Biochemist: The target is a bacterial ester cyclase, with this sequence: MAQADLLTIYRDYLRCLNARRWDELSRFVSDEVVHNGVRLRLSGYRAMLESDTDATPDLQFVPEILIADDRVVSCRLFFRCTPQRAFLGFEPTGGQVSFAEHAFYRFEDGRIAEVWSVIDKEAVREQISDQR

The starting binder is an antibody Fv: VH: QVQLVQSGAEVKKPGASVKVSCKASGYKFTRNDINWVRQATGQGLEWMGWMIPHNGETGYAQKFQGRVTMTRNTSISTAYMELSSLRSEDTAVYYCARGLGFDPKKKQMQRAVWGQGTTVTVSS VL: QSVLTQPPSVSAAPGQKVTISCSGSSSIIDLLPVYWYQQLPGTAPKLLIYSNKYRPSGIPDRFSGSKSGTSATLGITGLQTGDEADYYCGTNDPSENMGLVFGGGTKLTVL

This is the structural model for those sequences.
């Protein structure tokens, strides 16, 4: 699949997440999806995303960097949000947090099959600690 | 209640500097970024930069890079914006603003809070 | 020039509905959060809508937001004379340290 096609698909995926259209997630994510070495399946992947976005209703998935070849999309995503419940293992203070995620997505047949993701949890921890 | 109270109006000559203060109350100052936005008479809103109170980091709009400095004093919950080399086109109302908050008791997102504005007039 | 384009003015009678558009010059607005602000005459702006469609507490539901592609819309129903104000859309700009960028503003007149 051409690089432009994967970036178009990935942008549509982010739009789906930002609209919280969970019932459309199967258009973008394989039923057998693996996330950081864990076979979540589509249902587990959806549950993870629902949990994170429910904790932070103002969260938007915002790409700062997107690069792709014919099989992989890599990205830097930026987040600025106000957690209302436990988020990334941290209890909320009522304050805002800003952080990045860096991820690689391997695609098969136009769907995400595997994700390697690192979230800057240290930035979140420092901000939340200073907000107490 | 959450409040941002700014310093009073300033009249400056071209080439001078101005420093506007913004005192926060009703919340822990380190919980939210502070943004500075200005508005010339009859014009739209113009973002100048953000400042992170807990560590002092800043991000300035390119237009103001080199002329603006945003700082804070966390012990008195006060943010500052200083604009140097003033010109007549810098005449504007300058606002500080805090982003969204969350009320854990009501479990609701709170409105963003803006200061009352500081008029800076640059004239000879 | 503004990255976000708004009509300079709109008008409607009390009780009517009005919409205010906000369009970006690139596909980036599609993935960025859109904010809406109200500025009553002589006052500081007030946030009406965040993250495209959500209202902070205290904003009545006759104010609504939506986004489709590179265009966002603020809707105001049951228009009141007190709604006469300037309205700004805003978003985050990756080229400006994820800082705010505002549209040029729309003056709403209630006739």
């Amino acid at each position: 699949m051409a690089q432009a096609d994967l970036l178009t698909i990935y942008r549509d995926y982010l739009r789906c997440l930002n609209a919280r259209r969970w019932d459309e997630l199967s258009r973008f994510v394989s039923d057998e999806v693996v996330h950081n070495g864990v076979r979540l399946r589509l249902s587990g992947y959806r549950a993870m995303l629902e949990s994170d976005t429910d904790a932070t209703p103002d969260l938007q998935f915002v790409p700062e960097i997107l690069i792709a070849d014919d099989r992989v999309v890599s990205c830097r995503l930026f987040f600025r949000c106000t957690p209302q419940r436990a988020f990334l293992g941290f209890e909320p203070t009522g304050g805002q947090v800003s952080f990045a995620e860096h991820a690689f997505y391997r695609f098969e047949d136009g769907r995400i099959a595997e994700v390697w993701s690192v979230i800057d949890k240290e930035a979140v921890r420092e901000q939340i600690s200073d907000q107490r | 209640q959450v409040q941002l109270v700014q310093s009073g109006a300033e009249v400056k000559k071209p080439g001078a500097s101005v420093k506007v203060s913004c005192k926060a109350s009703g919340y822990k100052f380190t919980r939210n970024d502070i943004n500075w936005v200005r508005q010339a008479t009859g014009q739209g809103l113009e973002w100048m930069g953000w400042m992170i109170p807990h560590n002092g980091e800043t991000g300035y709009a390119q237009k103001f890079q080199g002329r603006v400095t945003m700082t804070r004093n966390t012990s008195i919950s006060t943010a500052y914006m200083e604009l140097s080399s003033l010109r007549s086109e810098d005449t504007a109302v300058y606002y500080c603003a805090r982003g969204l908050g969350f009320d854990p008791k009501k479990k609701q997102m709170q409105r963003a809070v803006w200061g009352q504005g500081t008029t800076v007039t640059v004239s000879s | 020039q503004s990255v976000l384009t708004q009509p300079p003015s709109v008008s409607a009678a009390p009780g009517q509905k009005v919409t205010i558009s906000c369009s970006g010059s690139s596909s980036i607005i599609d993935l960025l959060p859109v904010y809406w602000y109200q500025q009553l005459p002589g006052t500081a702006p007030k946030l009406l809508i965040y993250s495209n469609k959500y209202r902070p507490s205290g904003i009545p539901d006759r104010f609504s937001g939506s986004k489709s592609g590179t265009s966002a819309t603020l809707g105001i129903t049951g228009l009141q004379t007190g709604d006469e104000a300037d309205y700004y859309c805003g978003t985050n700009d990756p080229s400006e340290n994820m800082g705010l960028v505002f549209g040029g503003g729309t003056k709403l007149t209630v006739l």

Which site are we considering?

Structural biologist: A surface of strands and loops flanked by helices, mixing charged and nonpolar side chains. Every structure and outcome here is a computed prediction, not a laboratory measurement. Binder residues are called heavy or light and numbered sequentially along each chain.

Biochemist: The first design combines heavy Arg31Asn and light Ser51Tyr. The start has no reliable placement on the target, so its contacts are unknown. Is the pair bad news for binding?

Structural biologist: Yes, predicted binding worsens, and the start remains the parent, the best design so far. This variant cannot be placed either, and neither substitution can be blamed alone.

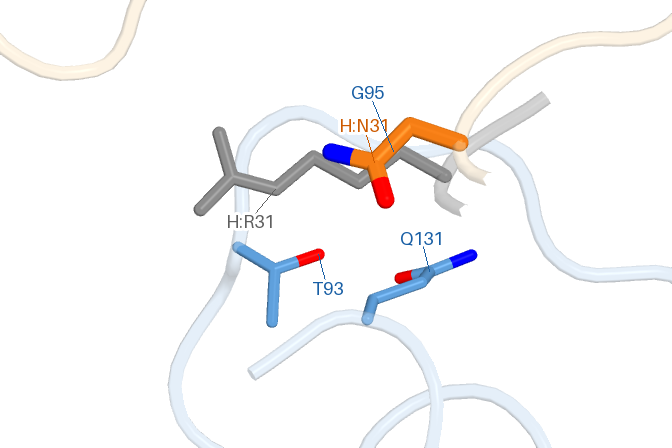
Heavy Arg31Asn, with the old side chain gray, the new one orange, and target Thr93, Gly95 and Gln131 blue. Throughout, dashed lines are the polar contacts of just the one model drawn; the text counts only contacts that most of the models share.

Biochemist: Does light Asp30Leu, in CDR-L1, improve complementarity?

Structural biologist: No, modelled binding worsens, so aspartate stays. Losing the charge may matter, but there is no dependable structure to show why.

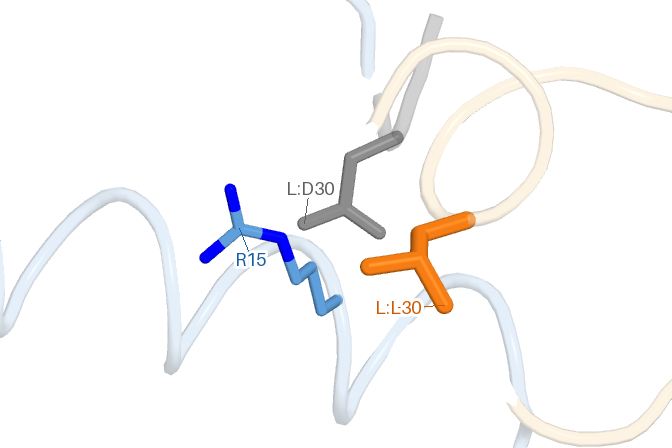
Light Asp30Leu with target Arg15.

Biochemist: Could heavy Asp33Glu, in CDR-H1, weaken the interaction?

Structural biologist: Unlikely; it is predicted to strengthen it, and this becomes the parent. The antibody now has a credible placement, with the glutamate lying against target Arg80 in a salt bridge. The extra methylene may help the charge reach its partner in this design.

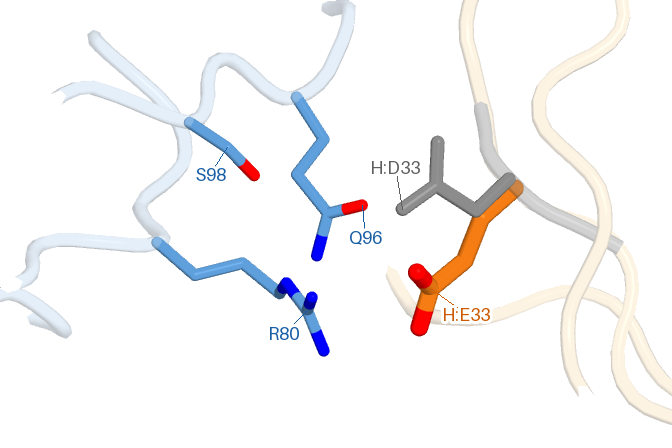
Heavy Asp33Glu with target Arg80, Gln96 and Ser98.

Biochemist: In this parent, light Asp30 forms a salt bridge with target Arg15. Is light Asp30Gln bad news?

Structural biologist: Yes, predicted binding is far worse, so it is dropped. The placement becomes uncertain. Polar glutamine and nonpolar leucine both lose here, which suggests that the negative charge is what counts.

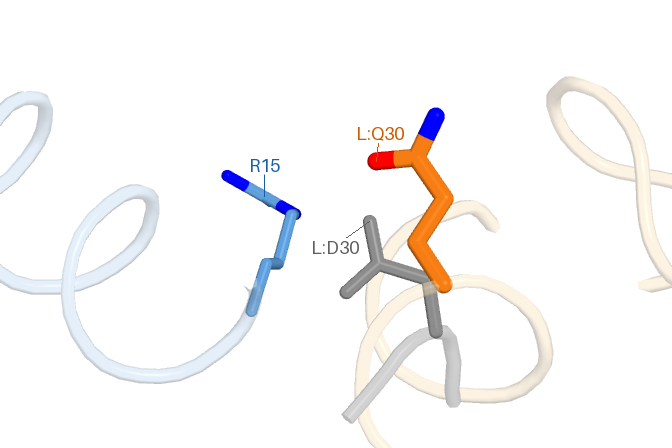
Light Asp30Gln, laid onto the parent's pose, with target Arg15.

Biochemist: Heavy Leu100, in CDR-H3, only grazes target Thr82. Does heavy Leu100Gln improve the fit?

Structural biologist: No, computed binding worsens, and leucine stays. The variant has no clear binding mode. So slight a contact hardly explains that; perhaps leucine supports the loop's shape.

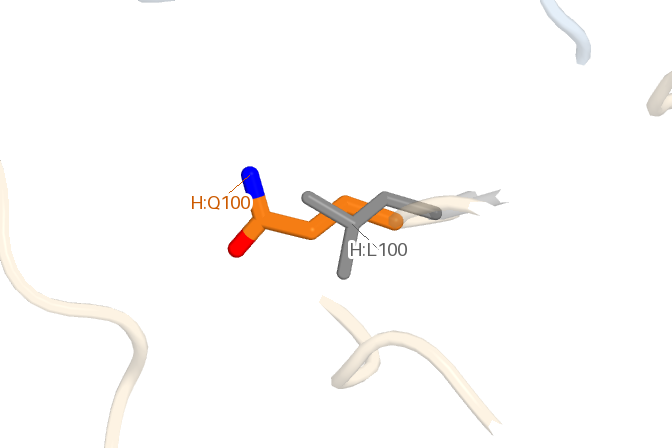
Heavy Leu100Gln, with no target residue near enough to draw.

Biochemist: Heavy Asn32, in CDR-H1, just brushes target Gln96. Could heavy Asn32Leu weaken the interaction?

Structural biologist: Yes, it is predicted to weaken it greatly, so the parent stands. The complex is no longer well defined, and the faint original contact doesn't explain why this parent suffers so much.

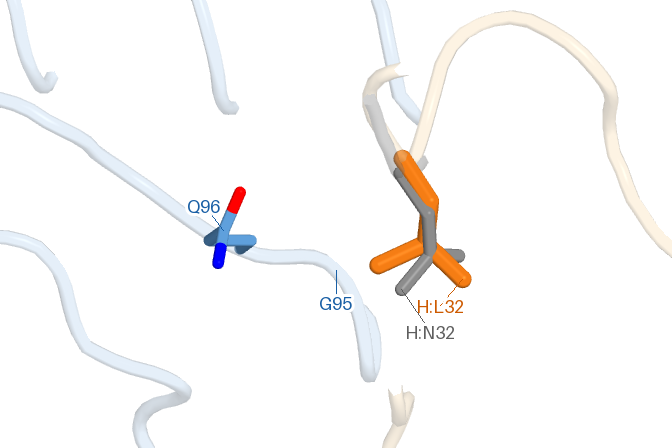
Heavy Asn32Leu with target Gly95 and Gln96.

Biochemist: Light Tyr50, a framework residue, rests against target Asp58. Is light Tyr50His bad news?

Structural biologist: Yes, expected binding falls sharply, and tyrosine is kept. No trustworthy placement remains. Histidine's smaller, more polar ring may fail to fill the space against the target loop.

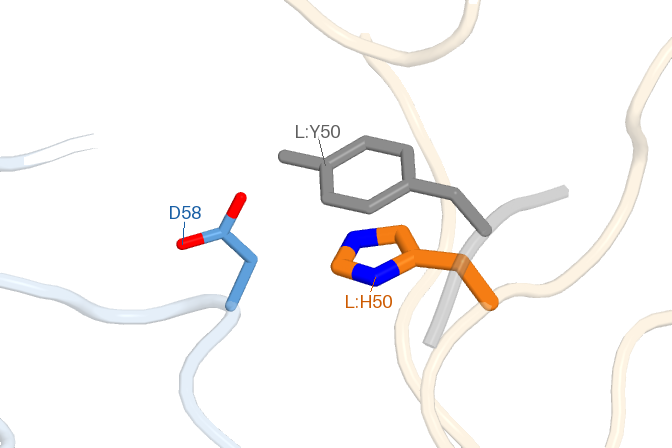
Light Tyr50His with target Asp58.

Biochemist: Next door in CDR-L2, light Ser51 contacts target Asp58 and hydrogen-bonds to its backbone. Does light Ser51Thr improve complementarity?

Structural biologist: Yes, predicted binding improves, and threonine is carried forward. The hydrogen bond disappears, but the residue now sits against both target Asp58 and Gln60. The added methyl group probably provides enough packing to outweigh the loss.

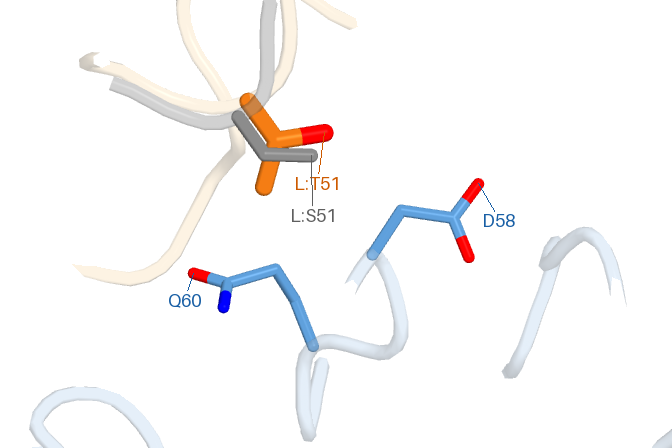
Light Ser51Thr with target Asp58 and Gln60.

Biochemist: Light Met98, in CDR-L3, lies on target Phe78, and its backbone hydrogen-bonds to target Arg80. Could light Met98Lys weaken the interaction?

Structural biologist: Unlikely; modelled binding strengthens, making this the parent. Lysine keeps both contacts and adds a salt bridge with target Glu64. Its hydrocarbon stem apparently stands in for methionine on the aromatic ring while its charged tip reaches the acid.

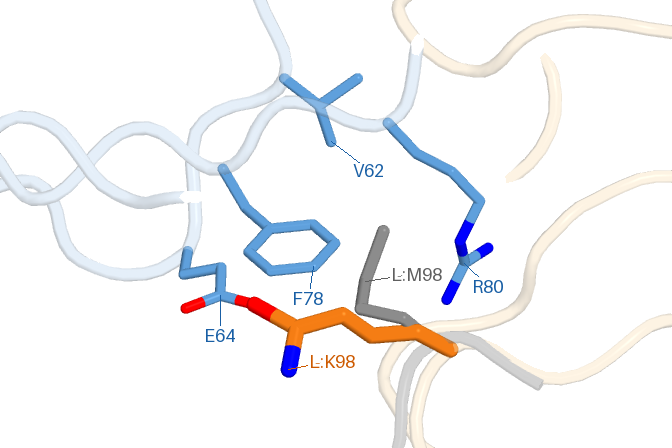
Light Met98Lys with target Val62, Glu64, Phe78 and Arg80.

Biochemist: Heavy Met109, in CDR-H3, nestles against target Thr82 and Gln84. Is heavy Met109Lys bad news?

Structural biologist: Yes, predicted binding is much weaker, so methionine stays. The antibody cannot be placed reliably. Both of methionine's partners are uncharged, so lysine may pay to shed water without earning a salt bridge.

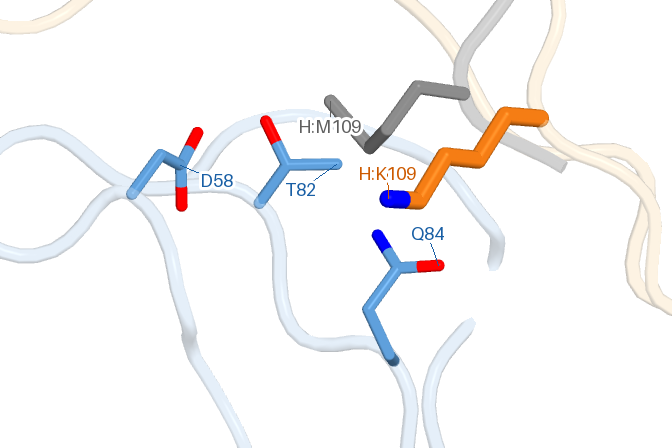
Heavy Met109Lys with target Asp58, Thr82 and Gln84.

Biochemist: Light Tyr54, in CDR-L2, scarcely reaches target Pro57. Does light Tyr54Leu improve the fit?

Structural biologist: Yes, computed binding improves, and leucine joins the parent. It settles against target Pro57 and Asp58. A compact, branched side chain seems to suit this loop better than a long, flat one.

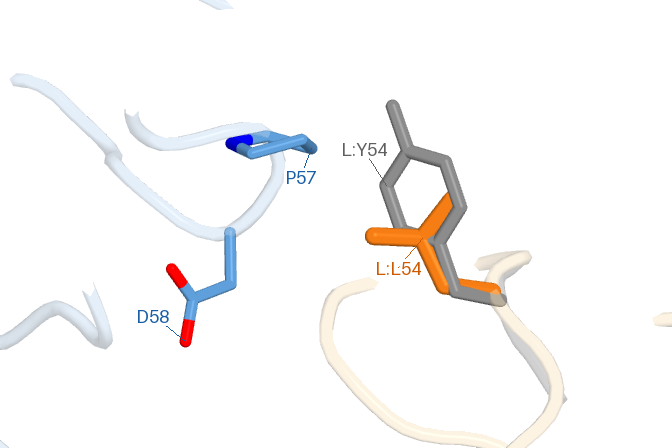
Light Tyr54Leu with target Pro57 and Asp58.

Biochemist: Light Lys98 engages target Glu64, Phe78 and Arg80. Could light Lys98Pro weaken the interaction?

Structural biologist: Yes, the predicted loss is large, and lysine is retained. Proline merely skims target Arg80; the salt bridge, packing and backbone hydrogen bond are gone. It has no charge or amide hydrogen, and its ring may distort the loop. Elsewhere, light Leu31 gains a backbone hydrogen bond to target Asn18, and light Pro33 meets target Gln60, which loses its hydrogen bond with light Asn52.

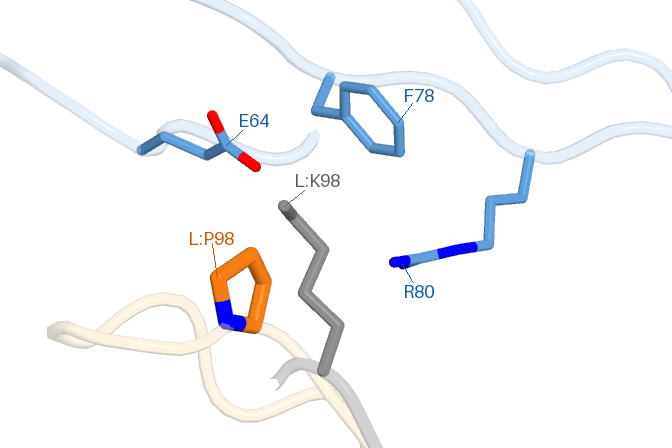
Light Lys98Pro with target Glu64, Phe78 and Arg80.

Biochemist: Heavy Pro104, in CDR-H3, grazes target Thr93, while light Leu32, in CDR-L1, leans on target Val62. Are heavy Pro104Leu and light Leu32Asn together bad news?

Structural biologist: No, they are good news for predicted binding, and both are kept. Heavy Leu104 covers target Pro92, Thr93 and Gly94, whereas light Asn32 hardly meets target Val62. Light Pro33 gains contact with target Gln60, and heavy Met109 loses target Gln84. Broader packing on the target loop may drive the gain, but neither substitution is examined alone.

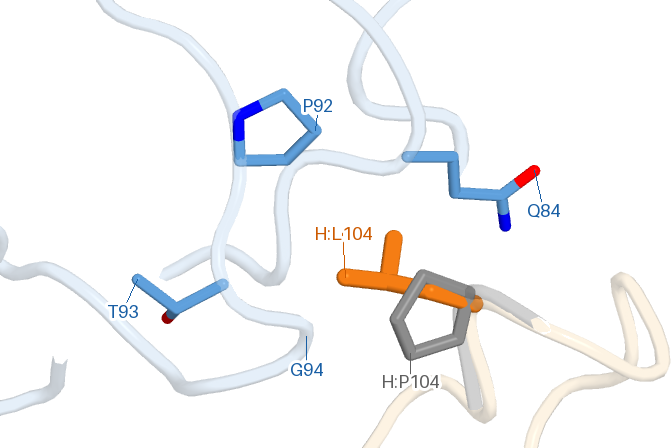
Heavy Pro104Leu with target Gln84, Pro92, Thr93 and Gly94.

Biochemist: Heavy Asn32 still only brushes target Gln96. Does heavy Asn32Leu improve complementarity in this parent?

Structural biologist: No, modelled binding is about unchanged, so asparagine stays. Leucine lies against target Gly95 and Gln96, but light Pro33 and light Leu54 lose their packing with target Gln60 and Pro57, respectively. These changes may cancel. The earlier severe penalty seems to depend on the surrounding design.

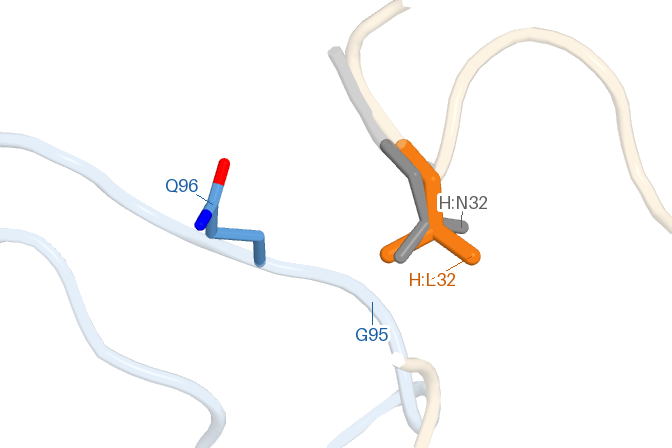
Heavy Asn32Leu with target Gly95 and Gln96.

Biochemist: Heavy Glu33 now makes only glancing contact with target Arg80 and Gln96. Could the reversal, heavy Glu33Asp, weaken the interaction?

Structural biologist: Unlikely; it is expected to stay similar, and glutamate remains. Aspartate makes the same faint contacts. With the salt bridge already absent, the extra reach presumably matters little.

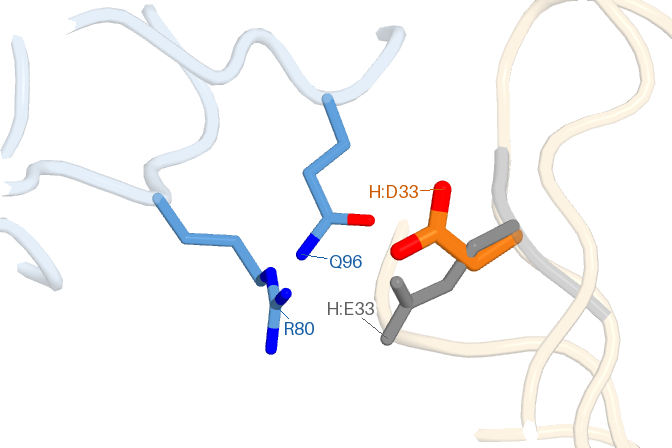
Heavy Glu33Asp with target Arg80 and Gln96.

Biochemist: Heavy Phe102, in CDR-H3, contacts target Gln84 and Gly94, with a backbone-to-backbone hydrogen bond to that glycine. Is heavy Phe102Ala bad news?

Structural biologist: No, the prediction is neither good nor bad, and the parent stands. Alanine preserves those contacts, suggesting that the backbone matters more than the ring. Gains elsewhere may also compensate: the heavy Glu33 backbone hydrogen-bonds to target Gln96, heavy Leu104 meets target Gln84, and heavy Met109 meets target Asp58.

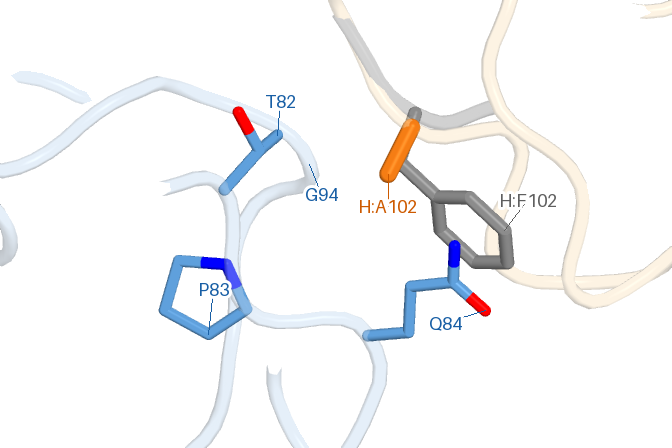
Heavy Phe102Ala with target Thr82, Pro83, Gln84 and Gly94.

Biochemist: Which design is best overall?

Structural biologist: The one with heavy Asp33Glu and Pro104Leu, plus light Leu32Asn, Ser51Thr, Tyr54Leu and Met98Lys. It is predicted to bind far better than the start, through a confidently modelled interface.

Its sequence is: VH: QVQLVQSGAEVKKPGASVKVSCKASGYKFTRNEINWVRQATGQGLEWMGWMIPHNGETGYAQKFQGRVTMTRNTSISTAYMELSSLRSEDTAVYYCARGLGFDLKKKQMQRAVWGQGTTVTVSS VL: QSVLTQPPSVSAAPGQKVTISCSGSSSIIDLNPVYWYQQLPGTAPKLLIYTNKLRPSGIPDRFSGSKSGTSATLGITGLQTGDEADYYCGTNDPSENKGLVFGGGTKLTVL

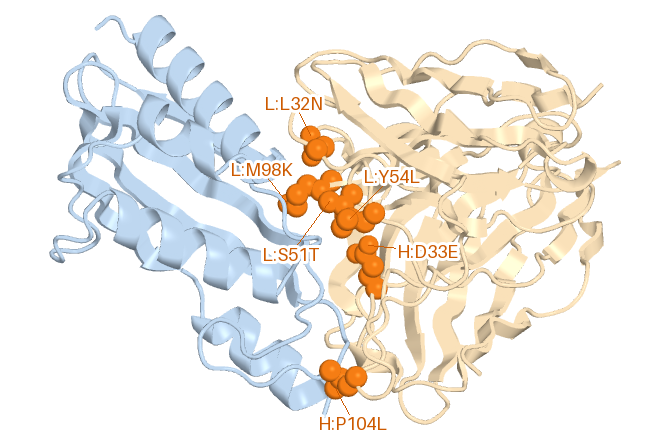
The whole final complex, with the target pale blue, the binder pale orange, and side chains that differ from the start as orange spheres.

Biochemist: So what does this target want from a binder?

Structural biologist: The predictions favor two matched charges: light Asp30 opposite target Arg15, and light Lys98 reaching across target Phe78 to Glu64. Light Leu31 adds nonpolar contact with target Leu14 and Pro63. Along target Pro57, Asp58 and Gln60, they favor aromatic light Tyr50 and branched light Thr51 and Leu54, with a hydrogen bond from light Asn52.

In the heavy chain, they favor uncharged Met109 against target Thr82, and possibly Leu104 over target Pro92 to Gly94. Heavy position 102 bonds through its backbone and tolerates alanine, while heavy 33 ultimately accepts either acid. Heavy Lys28, Thr30, Arg31 and His54 hydrogen-bond to the target's end, Asp130 to Arg132, though none is varied alone.

The predictions argue against neutralizing light 30, histidine at light 50, proline at light 98, lysine at heavy 109 and glutamine at heavy 100. Leucine at heavy 32 is harmful in one parent and neutral in another, so even a lightly touching position needs judging in context.